Substitutions in a minibinder against an EVE domain-containing protein

The target, an EVE domain-containing protein from Chloroflexota (possibly a single domain of it): MMERTYWMLVSSAENFELSRSRGFDIAGMKSRHGKKAADVRSGDKVIYYLTGVMGFGGVAEVTGESYYSEEPLWGSRKAGEAYPHRFPVTIERVAEPEQYLPAAELVERMAHTKKWPSAHWRLAFQGNVHRLTQADYDLVKQGIEQRGAVAPW

The starting design, an 87-residue minibinder: MDVLELLVRFVEAEEDGIDLDKFIDEVNKSDGGSFSKKEMRKIAKEFKKFAKGSSDKAEAIIEFLEKRLKMPVDKKTKKGLIEQFNQ

Computed backbone of the complex, before any changes:
């Protein structure tokens, strides 16, 4: 029996908003992460970390198998990087722009950030793709829900 | 930002195919004042020469810090580097 994997994807805020404009239907990994992409399974979770703002933008569930496509969906620092390892997702929780969950609020609670000395916690977010624990996913999801629990009107 | 953080960011940028000038500009914009552009270029070039031919990025960073720069790296930081680059 295979356990669910909790994928943290490190994205620019700009690419996150491009994903929002599509309805958060597809997630992607950089070309060099083909091995990790091959491990993506339906039922896995995605956590979006946004560089620059240093905050979490949302959480999603993987709804199908990964595939390869170079169709342009996102921008990149590097010409030719299309994030071609793609997989379908459905958004579970999303923060509005300027209401992202600051990662600094979770530094002392996440197993992922606690791998590093506290002075270097930002290193936990270097790189495009990371595996988190279920507990870390729950912390992020709950934090986004609490910030997004503003009255519906 | 210290030299350890600069090196980790440099290695990740290099793995993403980002050229040195673009890397330096991005770091200077996001974390200006920690290092000058000239300092960052020197450190990155020295590290690249030092790590030439190495397939173990974490060990290359650790050895550069301890052997070349004489900066001790604690056990927890070494573990973090290994996990970062050997996932």
């Amino acid at each position: 029996m295979m356990e669910r994997t909790y994928w943290m994807l490190v994205s620019s805020a700009e690419n996150f908003e491009l994903s929002r404009s599509r309805g958060f239907d597809i997630a992607g990994m950089k070309s060099r992460h083909g091995k990790k992409a091959a491990d993506v399974r339906s039922g896995d979770k995605v956590i979006y970390y946004l560089t620059g703002v240093m905050g979490f933008g949302g959480v999603a569930e993987v709804t199908g198998e990964s595939y390869y496509s170079e169709e342009p969906l996102w921008g990149s620092r590097k010409a030719g990087e299309a994030y071609p390892h793609r997989f379908p997702v459905t958004i579970e929780r999303v923060a509005e722009p300027e209401q992202y969950l600051p990662a600094a609020e979770l530094v002392e609670r996440m197993a992922h950030t606690k791998k590093w000395p506290s002075a270097h916690w930002r290193l936990a977010f270097q790189g495009n793709v990371h595996r988190l624990t279920q507990a870390d996913y729950d912390l992020v999801k709950q934090g986004i829900e609490q910030r997004g629990a503003v009255a519906p009107w | 930002m210290d030299v350890l953080e600069l090196l980790v960011r440099f290695v990740e940028a290099e793995e993403d195919g980002i050229d040195l000038d673009k890397f330096i500009d991005e770091v200077n914009k996001s974390d200006g004042g920690s290092f000058s552009k000239k300092e960052m270029r020197k450190i990155a070039k020295e590290f690249k020469k030092f790590a030439k031919g190495s397939s173990d990025k974490a060990e290359a960073i650790i050895e550069f810090l301890e052997k070349r720069l004489k900066m001790p790296v604690d056990k927890k930081t070494k573990k973090g580097l290994i996990e970062q680059f050997n996932q």

The site is mostly loops. Target Lys30, Arg32 and Arg77 form a basic patch, met by binder Glu12, Glu15 and Asp16 on helix 1 and Glu26 on helix 2. Helix 1 also lies against target His120, Leu123 and Gln126, while helix 5 covers target Lys114 through Pro117. All structures and binding effects here are computed predictions, however plausible, and none is measured.

1. With K76F and Q87Y, predicted binding goes down. Binder Lys76, on helix 5, hydrogen-bonds to the backbone of target Lys114 and rests against Lys115, Trp116 and Pro117. Phenylalanine cannot donate that bond and only grazes Lys115. The binder's terminal Tyr87 gains backbone hydrogen bonds with target Lys36 and Arg131, but the substitutions' effects cannot be separated.

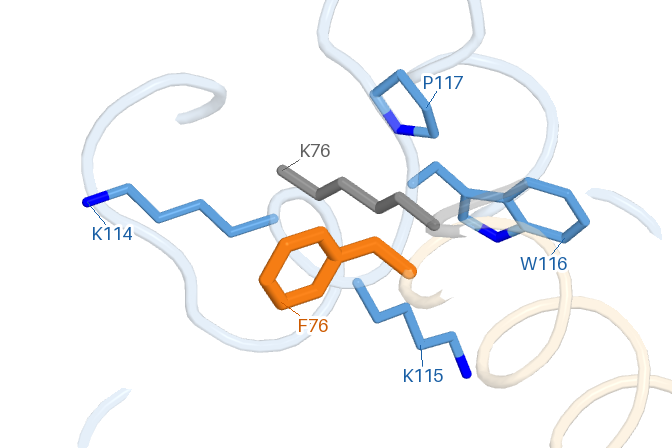
K76F beside target Lys114 through Pro117, with the old side chain gray, the new one orange and target residues blue. Throughout, dashed lines are the polar contacts of just the one model drawn; the text counts only contacts that most of the models share.

2. The L4V, I18V, E26K, D74P mutant looks like a step backward in the predictions. The shorter valines withdraw from target His120 and Leu123 (position 4) and from Arg77 and Lys78 (position 18). Reversing binder Glu26's charge removes its salt bridge to target Arg77, and loop position 74 loses a faint touch on target Pro117. Any of these could contribute.

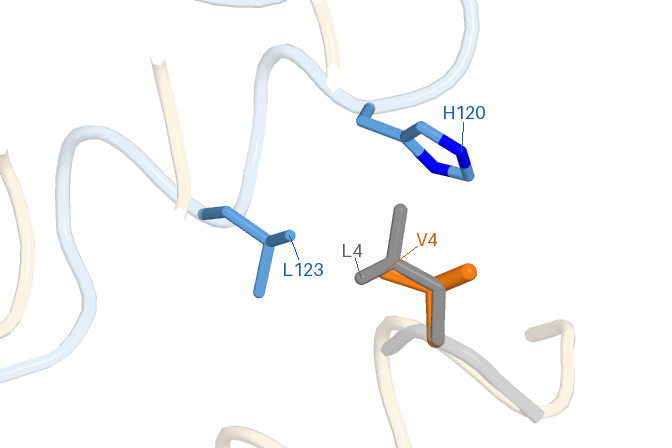
L4V with target His120 and Leu123.

3. Versus the running best, still the starting design, K76Y is predicted to give the weaker binder. Like phenylalanine, tyrosine loses the bond to target Lys114 and most of the neighboring packing. This lone substitution suggests that the loop suits lysine's flexible chain and terminal amine better than a ring.

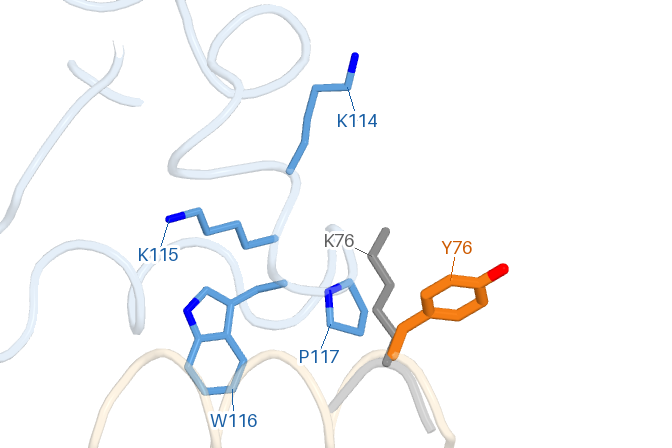
K76Y with target Lys114 through Pro117.

4. Per the modelling, V8A appears neutral and is not kept. On helix 1, valine leans on target Leu123 and Gln126, which alanine hardly reaches. Gains elsewhere, including binder Gln84 against target Trp116, may compensate.

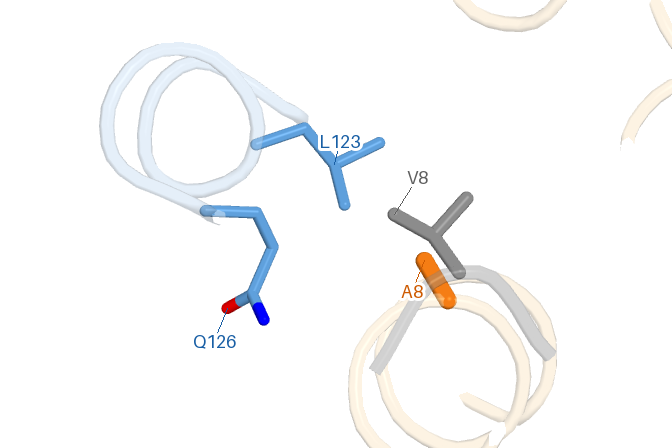
V8A with target Leu123 and Gln126.

5. The K22R variant is modelled as neither better nor worse, and the running best stands. Both side chains reach from helix 2 to lie against target Arg77 and hydrogen-bond to its backbone, so either long donor seems adequate.

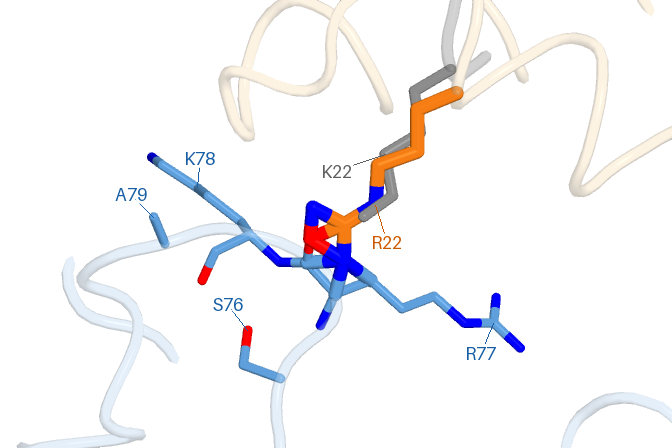
K22R with target Ser76 through Ala79.

6. What E5N and E12A do to predicted binding is weaken it. Binder Glu5 normally hydrogen-bonds to target His120 and contacts Leu123, while binder Glu12 pairs with target Arg32. The mutant loses both charges and cannot be placed reliably, so its contacts offer no explanation.

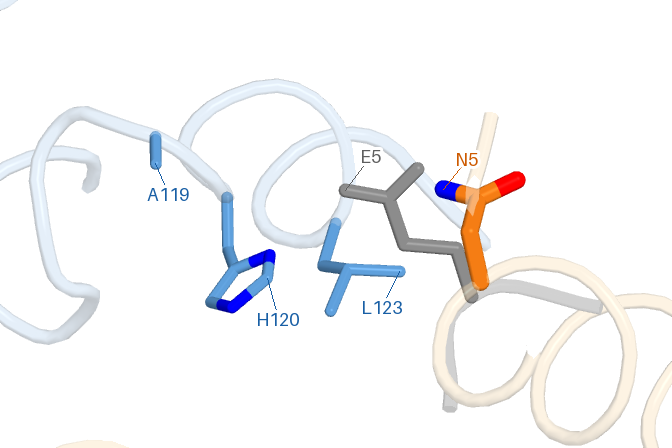
E5N with target Ala119, His120 and Leu123.

7. With G80K, computed binding stays put, and glycine is retained. Glycine scarcely meets the target, whereas lysine extends from helix 5 to target Trp116 and the Lys115 backbone. The binder also shifts, gaining contact with target Arg122 but losing Glu5's hydrogen bond to target His120 and Glu12's salt bridge. These changes may cancel.

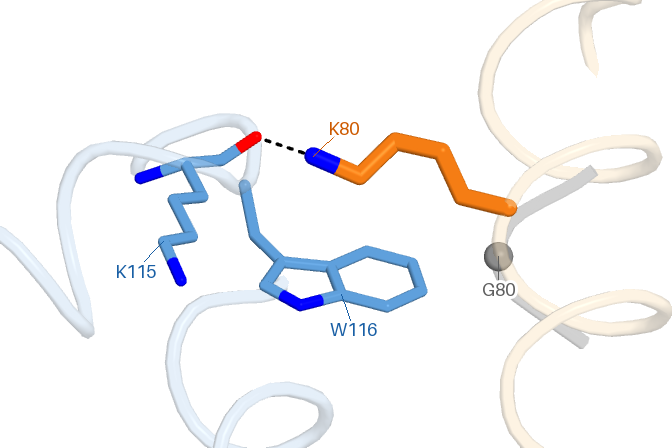
G80K with target Lys115 and Trp116, the old binder overlaid on the new pose.

8. Honestly, the K22M, L81Y mutant looks like a predicted setback. Methionine stays against target Arg77 but has no amine to bond with its backbone. Tyrosine, like leucine, meets target Trp116 from helix 5, while binder Leu4 and Glu5 lose their packing against target His120. Either substitution could be responsible.

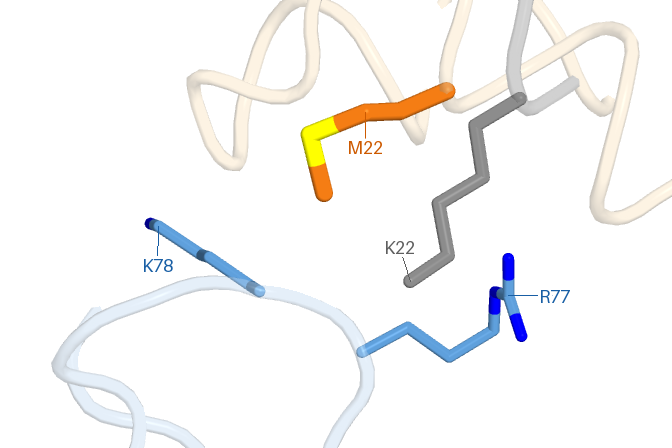
K22M with target Arg77 and Lys78.

9. Against the running best, the L81M variant is expected to bind more weakly. Methionine still contacts target Trp116, but despite some gains elsewhere, helix 1 loses packing against target His120 and a salt bridge to Arg32. A branched side chain at binder position 81 may seat the helices better.

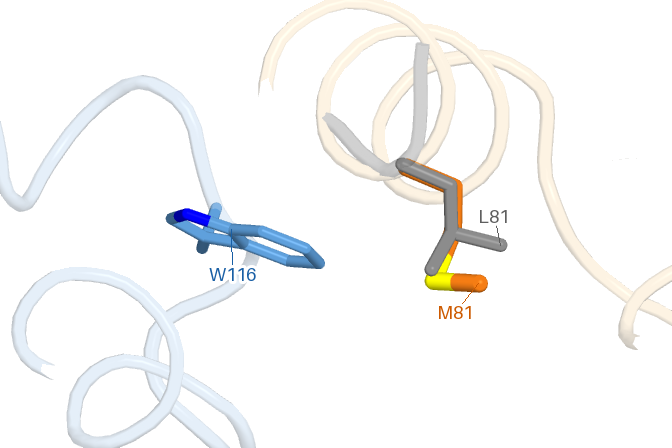
L81M with target Trp116.

10. Per the predictions, E12T, E15A, D16N and K76R together appear to compromise binding severely. They neutralize the helix 1 acids facing target Lys30, Arg32 and Arg77 and replace the lysine bonded to target Lys114. Lost charge complementarity is a plausible cause, but no trustworthy pose emerges to check it.

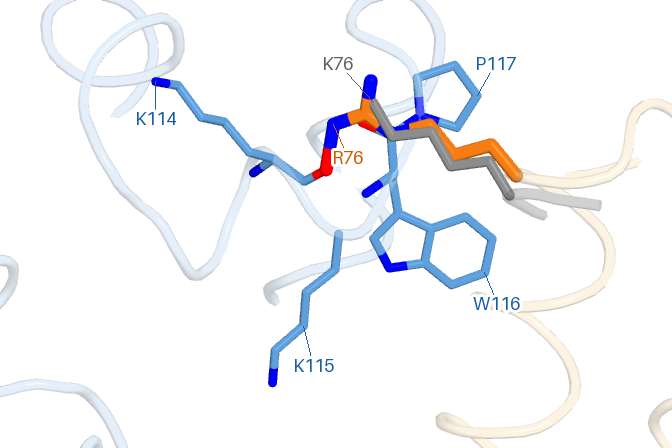
K76R with target Lys114 through Pro117.

11. The Q87D variant looks like a better binder in the model and becomes the running best. The binder's terminal glutamine only brushes the target, whereas aspartate forms salt bridges with target Lys36 and Arg131. Matching these positive charges apparently outweighs the lost bridge between binder Glu83 and target Lys115.

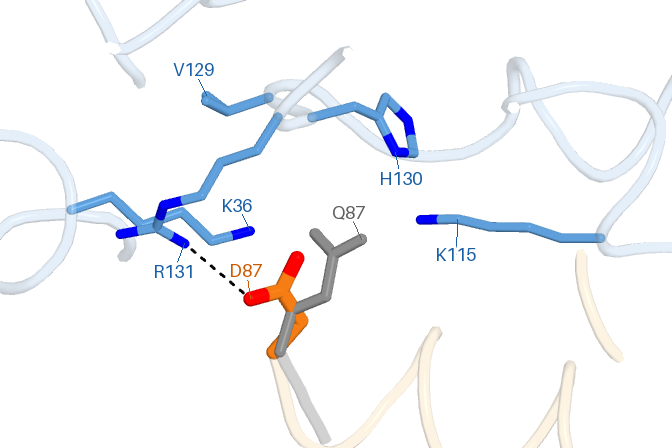
Q87D with target Lys36, Lys115 and Val129 through Arg131.

12. What E12N does to predicted binding is strengthen it, and it is carried forward. Position 12 gives up its salt bridge to target Arg32 and merely skims Gln126 and Gly127. Meanwhile, binder Glu15 gains a backbone hydrogen bond with target Arg32, and binder Gln84 settles against target Trp116. With neighboring acids already serving Arg32, this charge may be dispensable.

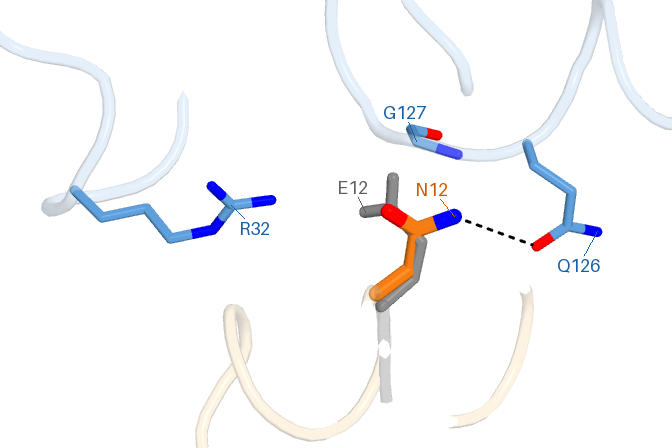
E12N with target Arg32, Gln126 and Gly127.

13. With D16L, predicted binding drops sharply. Binder Asp16 forms salt bridges with target Lys30, Arg32 and Arg77. Leucine cannot, and instead lies against target Val10, Ser11 and Thr51 in a shifted pose. The carboxylate therefore seems to anchor helix 1 in the basic patch.

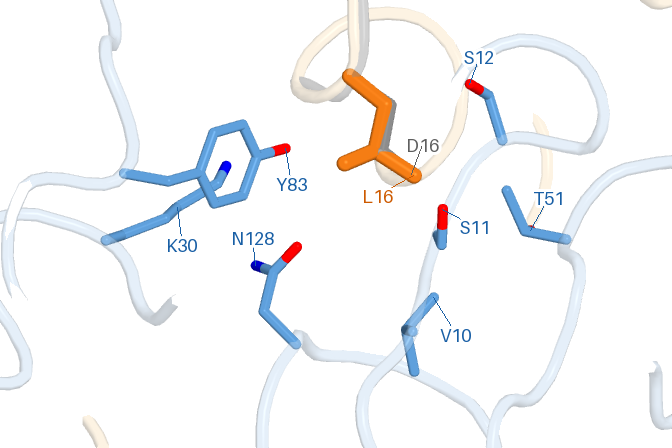
D16L with target Val10, Ser11, Lys30 and Thr51, the old binder overlaid on the new pose.

14. The E15K, D16N, E26R, E83K mutant looks like a large step backward in the predictions. It removes the acids paired with target Lys30, Arg32 and Arg77, and adds positive charge there and near target Lys115. Repulsion is a reasonable guess, though the mutant has no dependable pose.

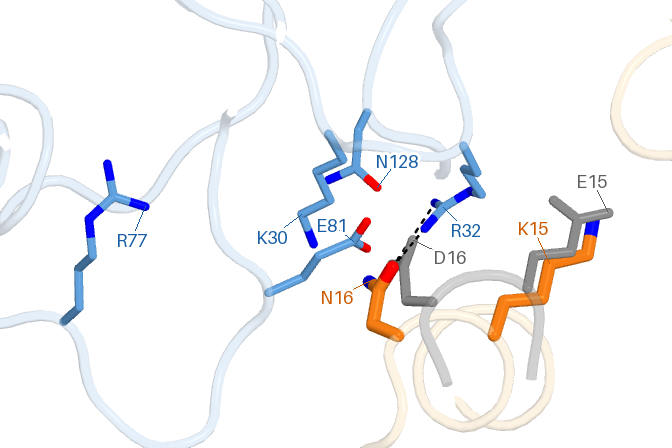
D16N and E15K with target Lys30, Arg32 and Arg77.

15. Versus the running best, the G80A, L81I variant is predicted to be the stronger binder, and both substitutions are kept. Alanine's methyl group adds packing against target Trp116, and isoleucine preserves leucine's contact with that ring. A snugger fit and alanine's preference for helices could both help, but neither substitution is tested alone.

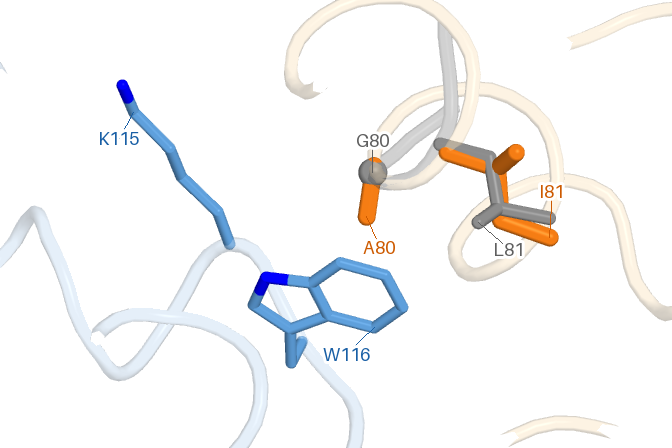
G80A and L81I with target Lys115 and Trp116.

16. Per the modelling, E15L, E26D, T77S and Q84F appear to boost binding, and all are carried forward. Binder Phe84 trades a hydrogen bond to the target Gln126 backbone for packing across Gln126 and Gly127. Binder Leu15 replaces polar bonds to target Arg32 with nonpolar contact, while binder Asn12 now hydrogen-bonds to that arginine. The binder's shorter Asp26 loses target Arg77, and its Ser77 loosens from target Pro117. The new packing may outweigh these losses, but credit belongs to the set.

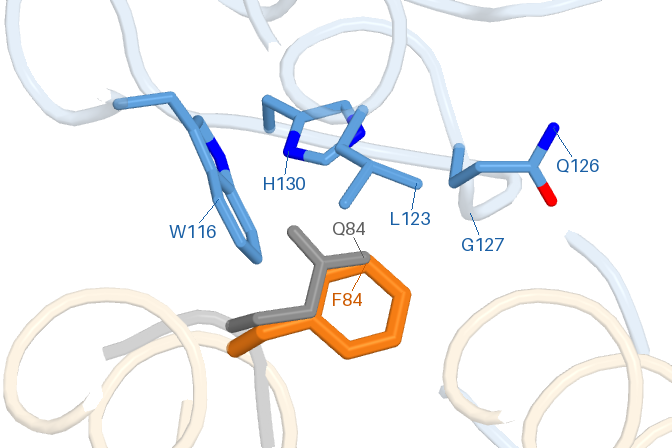
Q84F with target Trp116, Leu123, Gln126, Gly127 and His130.

17. The N12Y, L15E, K22E, A80I variant is modelled as a far worse binder than the running best. Binder Glu15 and Glu22 gain salt bridges to target Arg32 and Arg77, respectively, and position 80 still meets target Trp116. However, binder Tyr12 leaves target Arg32 for Gln126 and Gly127, and binder Asp16 loses its Arg32 bridge. Disturbing that anchor may cost more than the new pairs return.

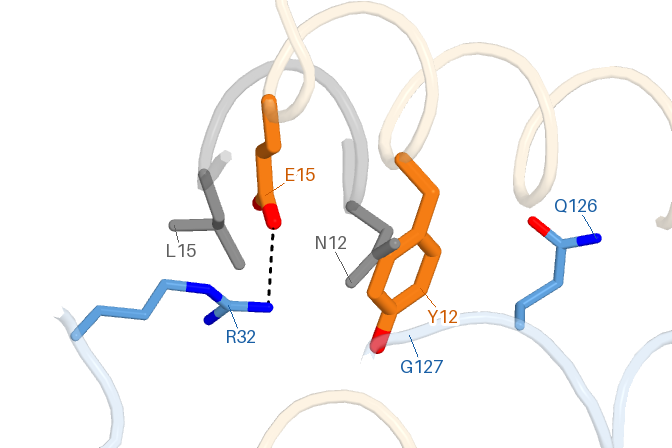
N12Y and L15E with target Arg32, Gln126 and Gly127.

18. What E5D and G17S do to computed binding is weaken it greatly. The binder's shorter Asp5 keeps its hydrogen bond to target His120 but no longer packs against it, and binder Phe84 loses target Gly127. Binder loop position 17 makes no steady contact either way, though glycine may permit a turn that serine strains. These modest contact changes do not fully explain the drop.

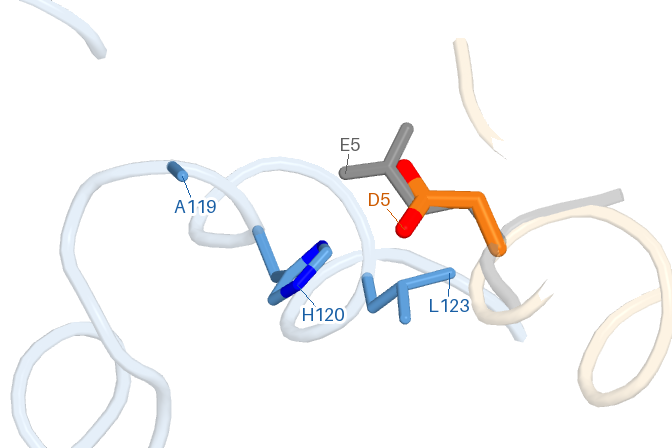
E5D with target Ala119, His120 and Leu123.

The best design overall is mutant 16, which carries E12N, E15L, E26D, T77S, G80A, L81I, Q84F and Q87D and is predicted to bind far better than the start.

Its sequence: MDVLELLVRFVNAELDGIDLDKFIDDVNKSDGGSFSKKEMRKIAKEFKKFAKGSSDKAEAIIEFLEKRLKMPVDKKSKKAIIEFFND

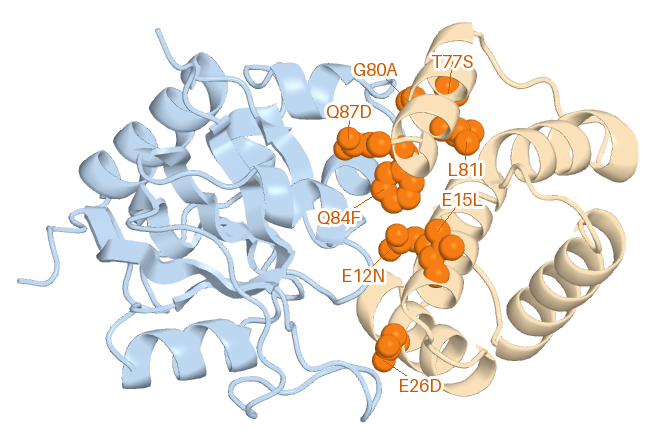
The final complex, with the target pale blue, the binder pale orange and side chains that differ from the start as orange spheres.

The predictions favor well-placed acids on the binder: Asp16 at target Lys30 and Arg32, and Asp87 at target Lys36 and Arg131. More acid is not always better, since neutral Asn12 beats glutamate beside target Arg32. They also favor retaining the binder's long polar side chains Lys76, which reaches the target Lys114 backbone, and, less certainly, Glu5, which joins Leu4 and Val8 along target His120 and Leu123.

For nonpolar packing, they favor a small Ala80 and branched Ile81 against target Trp116, an aromatic Phe84 over target Gln126 and Gly127, and Leu15 along target Arg32, although these are supported only in combinations. They disfavor rings at binder position 76, methionine at 81, losing the charge at 16, and broadly neutralizing or reversing the acids that face the basic patch.